Design review of an antibody Fv against a STAS domain protein

The surface covered by this antibody was a patch of helices and adjoining loops, mixing nonpolar and polar side chains, on a STAS domain-containing protein from Alphaproteobacteria. All structures and effects on binding were computational judgments of a predicted interface, not measurements.

Target sequence: MSVRLDGPVIRLEGACRVEDAEPLLSFLQEEPGRVVDLSAAGGLHAAVVQVLLALRPPLAGPPGDPFTERWLAPLLAGPPPG

Starting design: VH: QVQLQESGPGLVKPSETLSLTCTVSGFSSSLYMYHWVRQAPGKGLEWLGVIFSAGLAEYNTPFTSRLTISVDTSKNQFSLKLSSVTAADTAVYYCARTDIYGNAHWGQGTLVTVSS VL: EIVLTQSPDFQSVTPKEKVTITCRASQSVYNDLHWYQQKPDQSPKLLIKHATTLMSGIPSRFSGSGSGTDFTLTINSLEAEDAATYYCQQDEGVTETFGQGTKLEIK

Predicted complex (target, then binder):
Amino acid sequence: MSVRLDGPVIRLEGACRVEDAEPLLSFLQEEPGRVVDLSAAGGLHAAVVQVLLALRPPLAGPPGDPFTERWLAPLLAGPPPG
Amino acid sequence: QVQLQESGPGLVKPSETLSLTCTVSGFSSSLYMYHWVRQAPGKGLEWLGVIFSAGLAEYNTPFTSRLTISVDTSKNQFSLKLSSVTAADTAVYYCARTDIYGNAHWGQGTLVTVSS
Amino acid sequence: EIVLTQSPDFQSVTPKEKVTITCRASQSVYNDLHWYQQKPDQSPKLLIKHATTLMSGIPSRFSGSGSGTDFTLTINSLEAEDAATYYCQQDEGVTETFGQGTKLEIK
Repeated sequence: MSVRLDGPVIRLEGACRVEDAEPLLSFLQEEPGRVVDLSAAGGLHAAVVQVLLALRPPLAGPPGDPFTERWLAPLLAGPPPG
Repeated sequence: QVQLQESGPGLVKPSETLSLTCTVSGFSSSLYMYHWVRQAPGKGLEWLGVIFSAGLAEYNTPFTSRLTISVDTSKNQFSLKLSSVTAADTAVYYCARTDIYGNAHWGQGTLVTVSS
Repeated sequence: EIVLTQSPDFQSVTPKEKVTITCRASQSVYNDLHWYQQKPDQSPKLLIKHATTLMSGIPSRFSGSGSGTDFTLTINSLEAEDAATYYCQQDEGVTETFGQGTKLEIK
């Protein structure tokens, strides 16, 4: 239960595994304005990372995972790569 | 039907930079991940790193100081640069693509020899 | 870093016999464990993804089992063409590792 839809917010909770990538993709494709909350997330499987980078959703909350906080979240919040 | 093709010099001198390119038919940075893996002669497979869309790369720990993986979407390519090589870096280098469903496709590999 | 340890390193086997190769992870990788076959001078070929899912085109004599830290690749009735080196590989997070490999030769 690592990906949960909570109204307009998609919450990533604990370790996010490969099986979480498809539900996350579906939630974001269904409503592209949904916000992804990384504050309770643990480690992310590469497939989950790739969904976030491909769709670039708005983010909420400071990430709980060092890789996400240092590298992933800044890329998602910044301008698209040139 | 994706195809991956490694290219680059087959011989590199010690202390120099090993540089390889993987050309991908049907290249897409969306939902695909691109990897470099190597295999020293007679040895096992060694994962070197991955690059995601947006240019985010992650490397195997021993290589973090020497390895750069980059992508050029306009050329349907991703690349490897490994600095300060020694004979221990002699290997067949493979590029590979994976998707979010666990499927994988590999290039045929290219031998790079590090020698004086 | 997650270390994958395969057993045995090498096995000489007789056709039609059952072969079992194990892979042990230094910490849980859940079901993010995959099996590759590599024949001489060829690229690795994915046999089984996510511990148990047989890839399309792979003979049904191959099977995978296990989860967490202990995994097994089984070849139920070895064919001569199965002589190869087999690797387990994990991708539990964003980094990956391979096991050291198990070489199977025909006796």

Numbering is sequential along each chain, and antibody residues are marked heavy or light. Each round was built on and compared with the best design so far, called the reference.

Round 1 made heavy I100→F in CDR-H3, where isoleucine lay against target A21, A47 and V51. The variant was predicted to bind far more loosely than the reference. It could not be placed reliably on the target, perhaps because an aromatic ring was too large for this nonpolar spot.

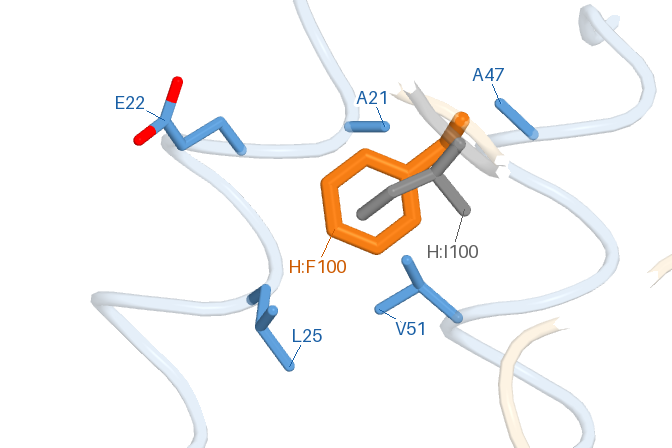
Heavy I100→F near target A21, A47 and V51, with the old side chain gray, the new one orange and target residues blue. Throughout, dashed lines are the polar contacts of just the one model drawn; only those that persist from model to model count as bonds in the text.

Round 2 tried heavy F52→Q in CDR-H2, whose ring covered target A46, V49, Q50 and L53. The expected effect was much weaker binding. No dependable complex emerged, and a polar amide was probably a poor replacement on this largely hydrophobic helix face.

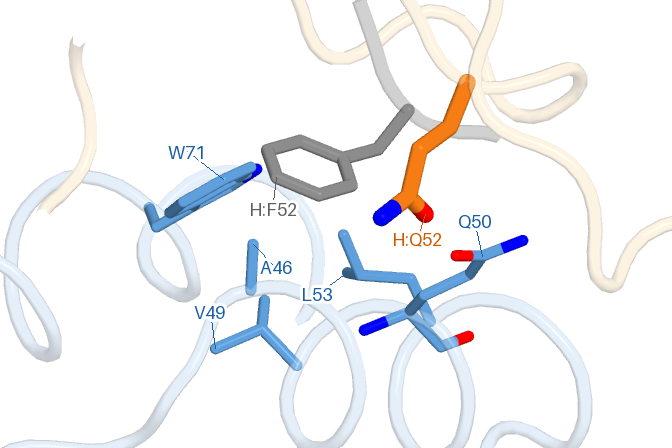
Heavy F52→Q beside target A46, V49, Q50 and L53.

Round 3 introduced light Y30→A in CDR-L1, where tyrosine rested on target R17. Against the reference, it ranked lower for predicted binding. Alanine only grazed R17, suggesting that the broad ring had been a useful surface for the long arginine side chain.

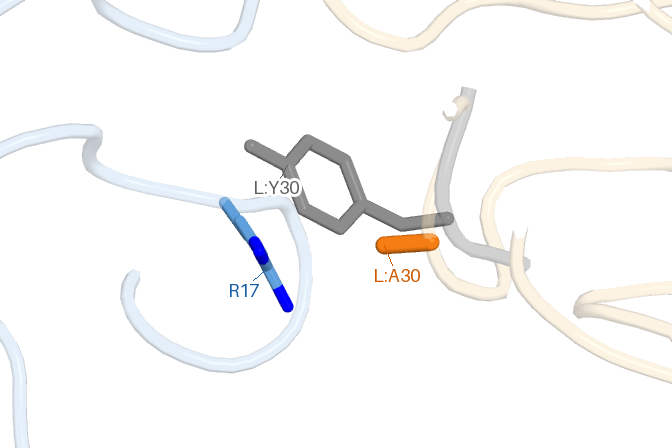
Light Y30→A next to target R17.

Round 4 made heavy F52→G, removing the side chain that met target A46, V49, Q50 and L53. The variant was expected to fall far short of the reference. As with glutamine, its placement was uncertain, pointing to loss of the large nonpolar ring as the shared cause.

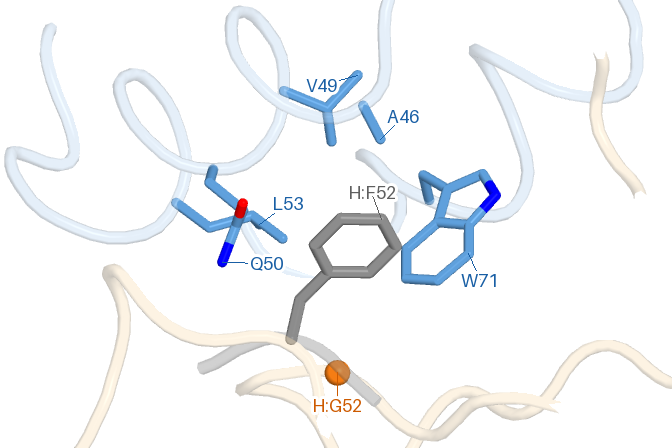
Heavy F52→G with target A46, V49, Q50, L53 and W71.

Round 5 combined heavy S30→I + light V94→I. The CDR-H1 serine had skimmed target Q50 and A54, while the CDR-L3 valine sat against target A46 and F67. The pair was a predicted gain for binding and became the reference. Heavy I30 packed against target A54 and formed a backbone hydrogen bond to Q50, and light I94 added target V49 to its existing contacts. Fuller nonpolar coverage plausibly helped, though neither change was tested alone.

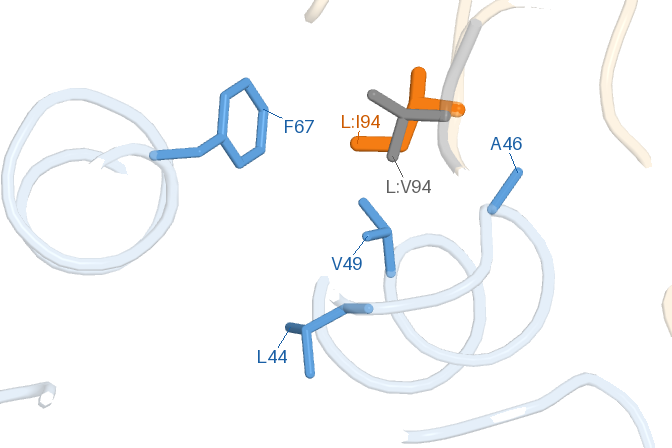
Light V94→I among target L44, A46, V49 and F67.

Round 6 looked at heavy Y32→D in CDR-H1, where tyrosine had only brushed target Q50. The prediction was reduced binding. Aspartate gained a backbone hydrogen bond to Q50, but heavy S29 lost its own and heavy M33 came away from target A47. The tyrosine may have been supporting the loop's shape.

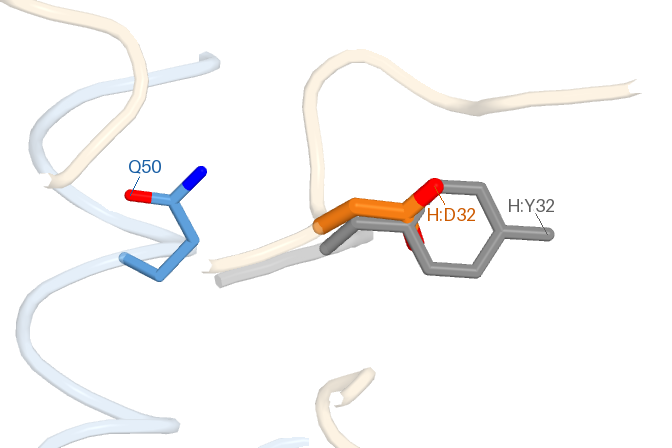
Heavy Y32→D alongside target Q50.

Round 7 tested light G93→L in CDR-L3, where glycine shared a backbone-to-backbone hydrogen bond with target A46. Predicted binding was about on par with the reference, so glycine stayed. Leucine found no lasting contact, light I94 left target V49, and heavy S29 lost its bond to target Q50. The contacts did not explain why these losses cost so little.

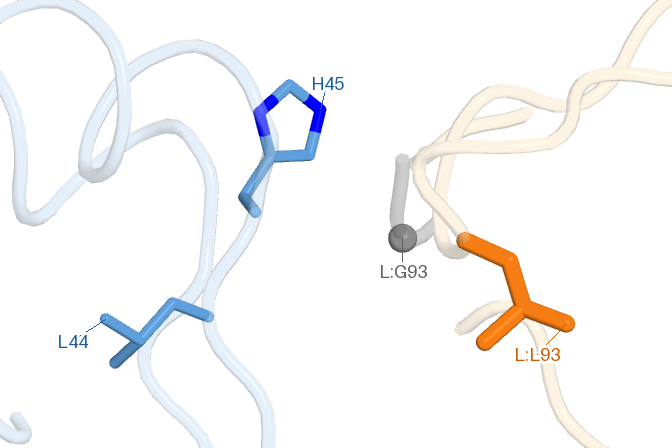
Light G93→L near target L44 and H45.

Round 8 paired heavy L56→Y + light Y30→D. The CDR-H2 leucine had touched target L53 and L75, and the tyrosine target R17. Binding was predicted to become much weaker, and no trustworthy arrangement was found. Crowding at heavy 56 or loss of the light 30 ring, as in round 3, could have been responsible. Any attraction between aspartate and R17 apparently did not compensate.

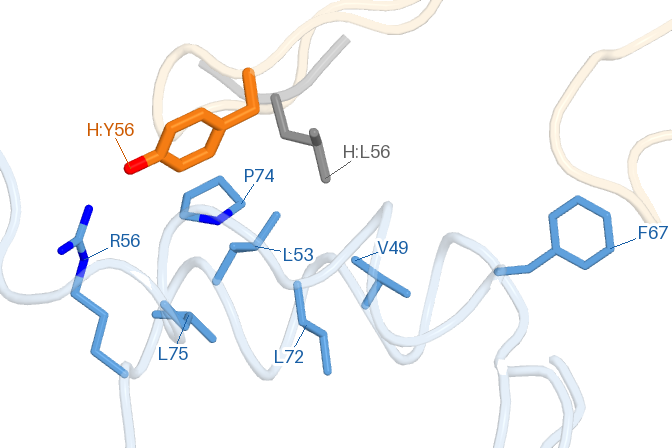
Heavy L56→Y with target L53, L75 and their neighbors.

Round 9 made heavy A54→I + light E92→Y. The CDR-H2 alanine lay against target L53 and P81, and the CDR-L3 glutamate scarcely reached target H45. The variant ranked far below the reference for computed binding. Its position on the target was unresolved; added bulk at either site may have interfered.

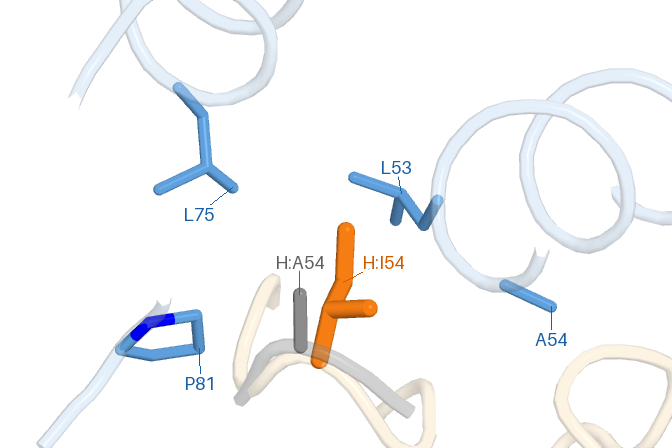
Heavy A54→I, overlaid on the earlier design's pose, near target L53, A54, L75 and P81.

Round 10 tried heavy I100→P, where isoleucine by then contacted target A21, A47, Q50 and V51. It was expected to bind far less well than the reference. No convincing complex was obtained. Proline has less reach and restricts the backbone, so together with round 1 this suggested that shape mattered here as well as hydrophobicity.

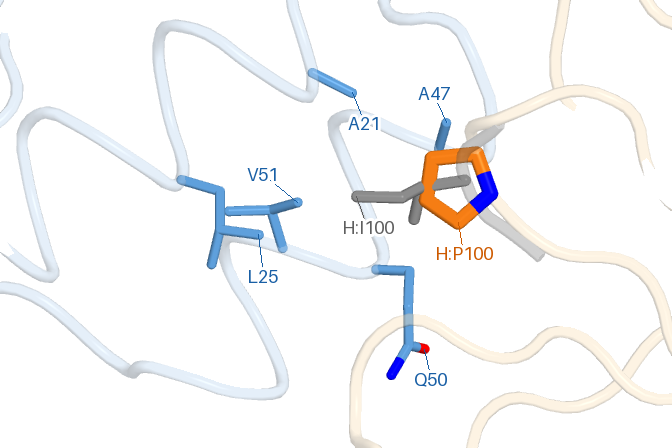
Heavy I100→P, overlaid on the earlier design's pose, beside target A21, A47, Q50 and V51.

Round 11 made light E92→R, reversing a charge that had only marginal contact with target H45. This was a large predicted loss for binding. Arginine merely brushed target A15, L44 and H45, and light G93 lost its backbone bond to target A46. Since that bond had gone without penalty in round 7, bulk or positive charge near target R17 may have mattered more.

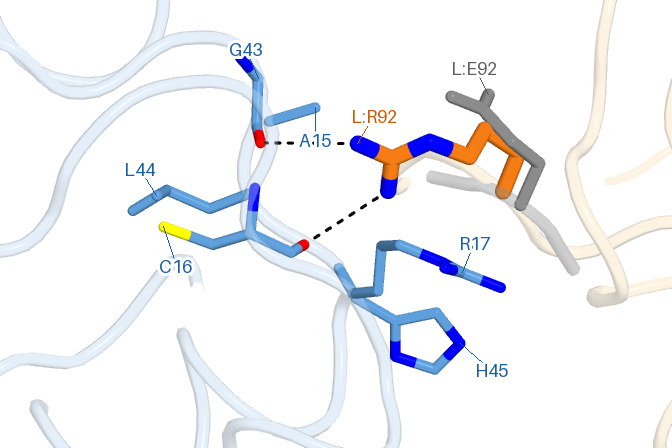
Light E92→R among target A15, R17, L44 and H45.

Round 12 examined heavy S53→Y + light E92→H. The CDR-H2 serine had hydrogen bonded to target Q50, partly through backbone, while the glutamate grazed target H45. The computed call was reduced binding. Tyrosine kept the backbone bond and reached target A54, and heavy Y32 gained a backbone bond to Q50. Histidine hardly engaged H45, and light G93 again lost its bond to target A46. The loss echoed the other replacements of light E92, but could not be assigned to either change.

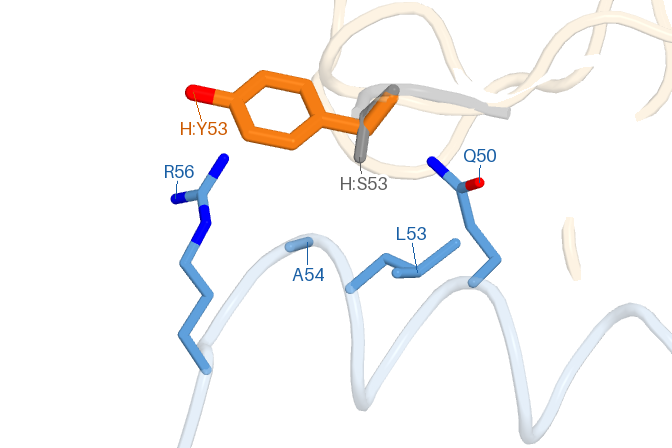
Heavy S53→Y beside target Q50, L53, A54 and R56.

Round 13 introduced heavy S53→P, replacing the same serine that hydrogen bonded to target Q50. The variant was predicted to bind more tightly and became the reference. Proline gave up the hydrogen bonding and simply lay against Q50. Its ring may have provided a snug contact while holding CDR-H2 in a suitable shape.

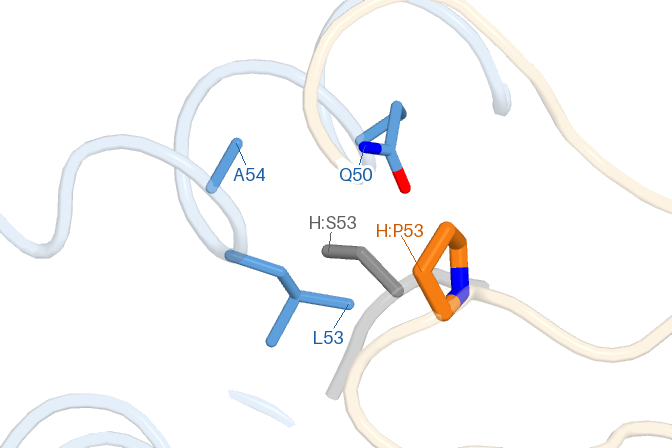
Heavy S53→P with target Q50, L53 and A54.

Round 14 combined heavy E58→M + light H50→E. The CDR-H2 glutamate had rested on target F67, and the CDR-L2 histidine on target V18. The expected effect was stronger binding, and both changes entered the reference. Each new residue kept the same partner, while heavy I30 gained packing against target L25 and light D91 against target H45. Methionine generally suits an aromatic neighbor better than a carboxylate does, but its contribution was not isolated.

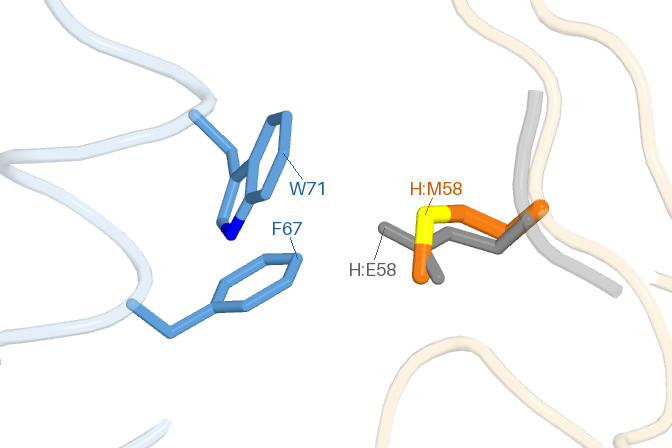
Heavy E58→M next to target F67 and W71.

Round 15 tested heavy F52→L + heavy Y101→I. The phenylalanine spanned target A46, V49, Q50 and L53, and the CDR-H3 tyrosine leaned on target E22. Against the reference, the pair ranked far lower for predicted binding and was dropped. The antibody had no reliable placement. Smaller aliphatic groups may have failed to cover what the rings had, although either change could have caused the loss.

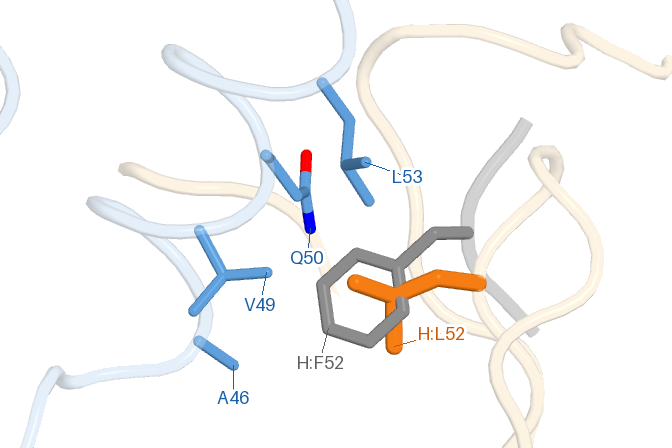
Heavy F52→L near target A46, V49, Q50 and L53.

The best design was the one from round 14, carrying heavy S30→I + heavy S53→P + heavy E58→M + light H50→E + light V94→I. It ranked far above the start for predicted binding, and its interface was modelled with confidence.

Final design: VH: QVQLQESGPGLVKPSETLSLTCTVSGFSSILYMYHWVRQAPGKGLEWLGVIFPAGLAMYNTPFTSRLTISVDTSKNQFSLKLSSVTAADTAVYYCARTDIYGNAHWGQGTLVTVSS VL: EIVLTQSPDFQSVTPKEKVTITCRASQSVYNDLHWYQQKPDQSPKLLIKEATTLMSGIPSRFSGSGSGTDFTLTINSLEAEDAATYYCQQDEGITETFGQGTKLEIK

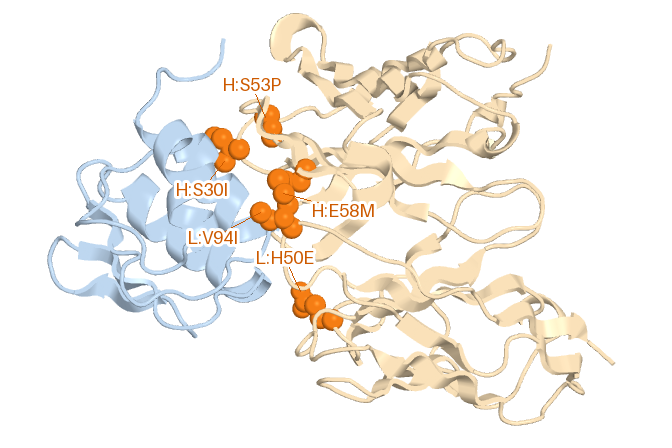
The whole final complex, with the target pale blue, the antibody pale orange and side chains that differ from the start as orange spheres.

The predictions favored close nonpolar coverage of the target helix running from A46 to A54. At its center they preferred phenylalanine at heavy 52 and isoleucine at heavy 100, accompanied by heavy M33, A54 and L56. Target Q50 was surrounded by packing side chains, including the favored proline at heavy 53, and made backbone hydrogen bonds with heavy S29 and I30.

Around that center, they favored a tyrosine at light 30 against target R17. Isoleucines at heavy 30 and light 94 were favored as a pair, as were heavy M58 against target F67 and light E50 against target V18. Heavy Y101 stayed on target E22, and light D91 and G93 hydrogen bonded to target H45 and A46, respectively.

The predictions argued against removing the ring at heavy 52 or light 30, putting phenylalanine or proline at heavy 100, and placing aspartate at heavy 32 or arginine at light 92, even though the last two sites had little direct contact. Larger residues at heavy 54 and 56 remained suspect, having been tried only in pairs. Overall, side chains that fitted the surface appeared to count for more than additional hydrogen bonds.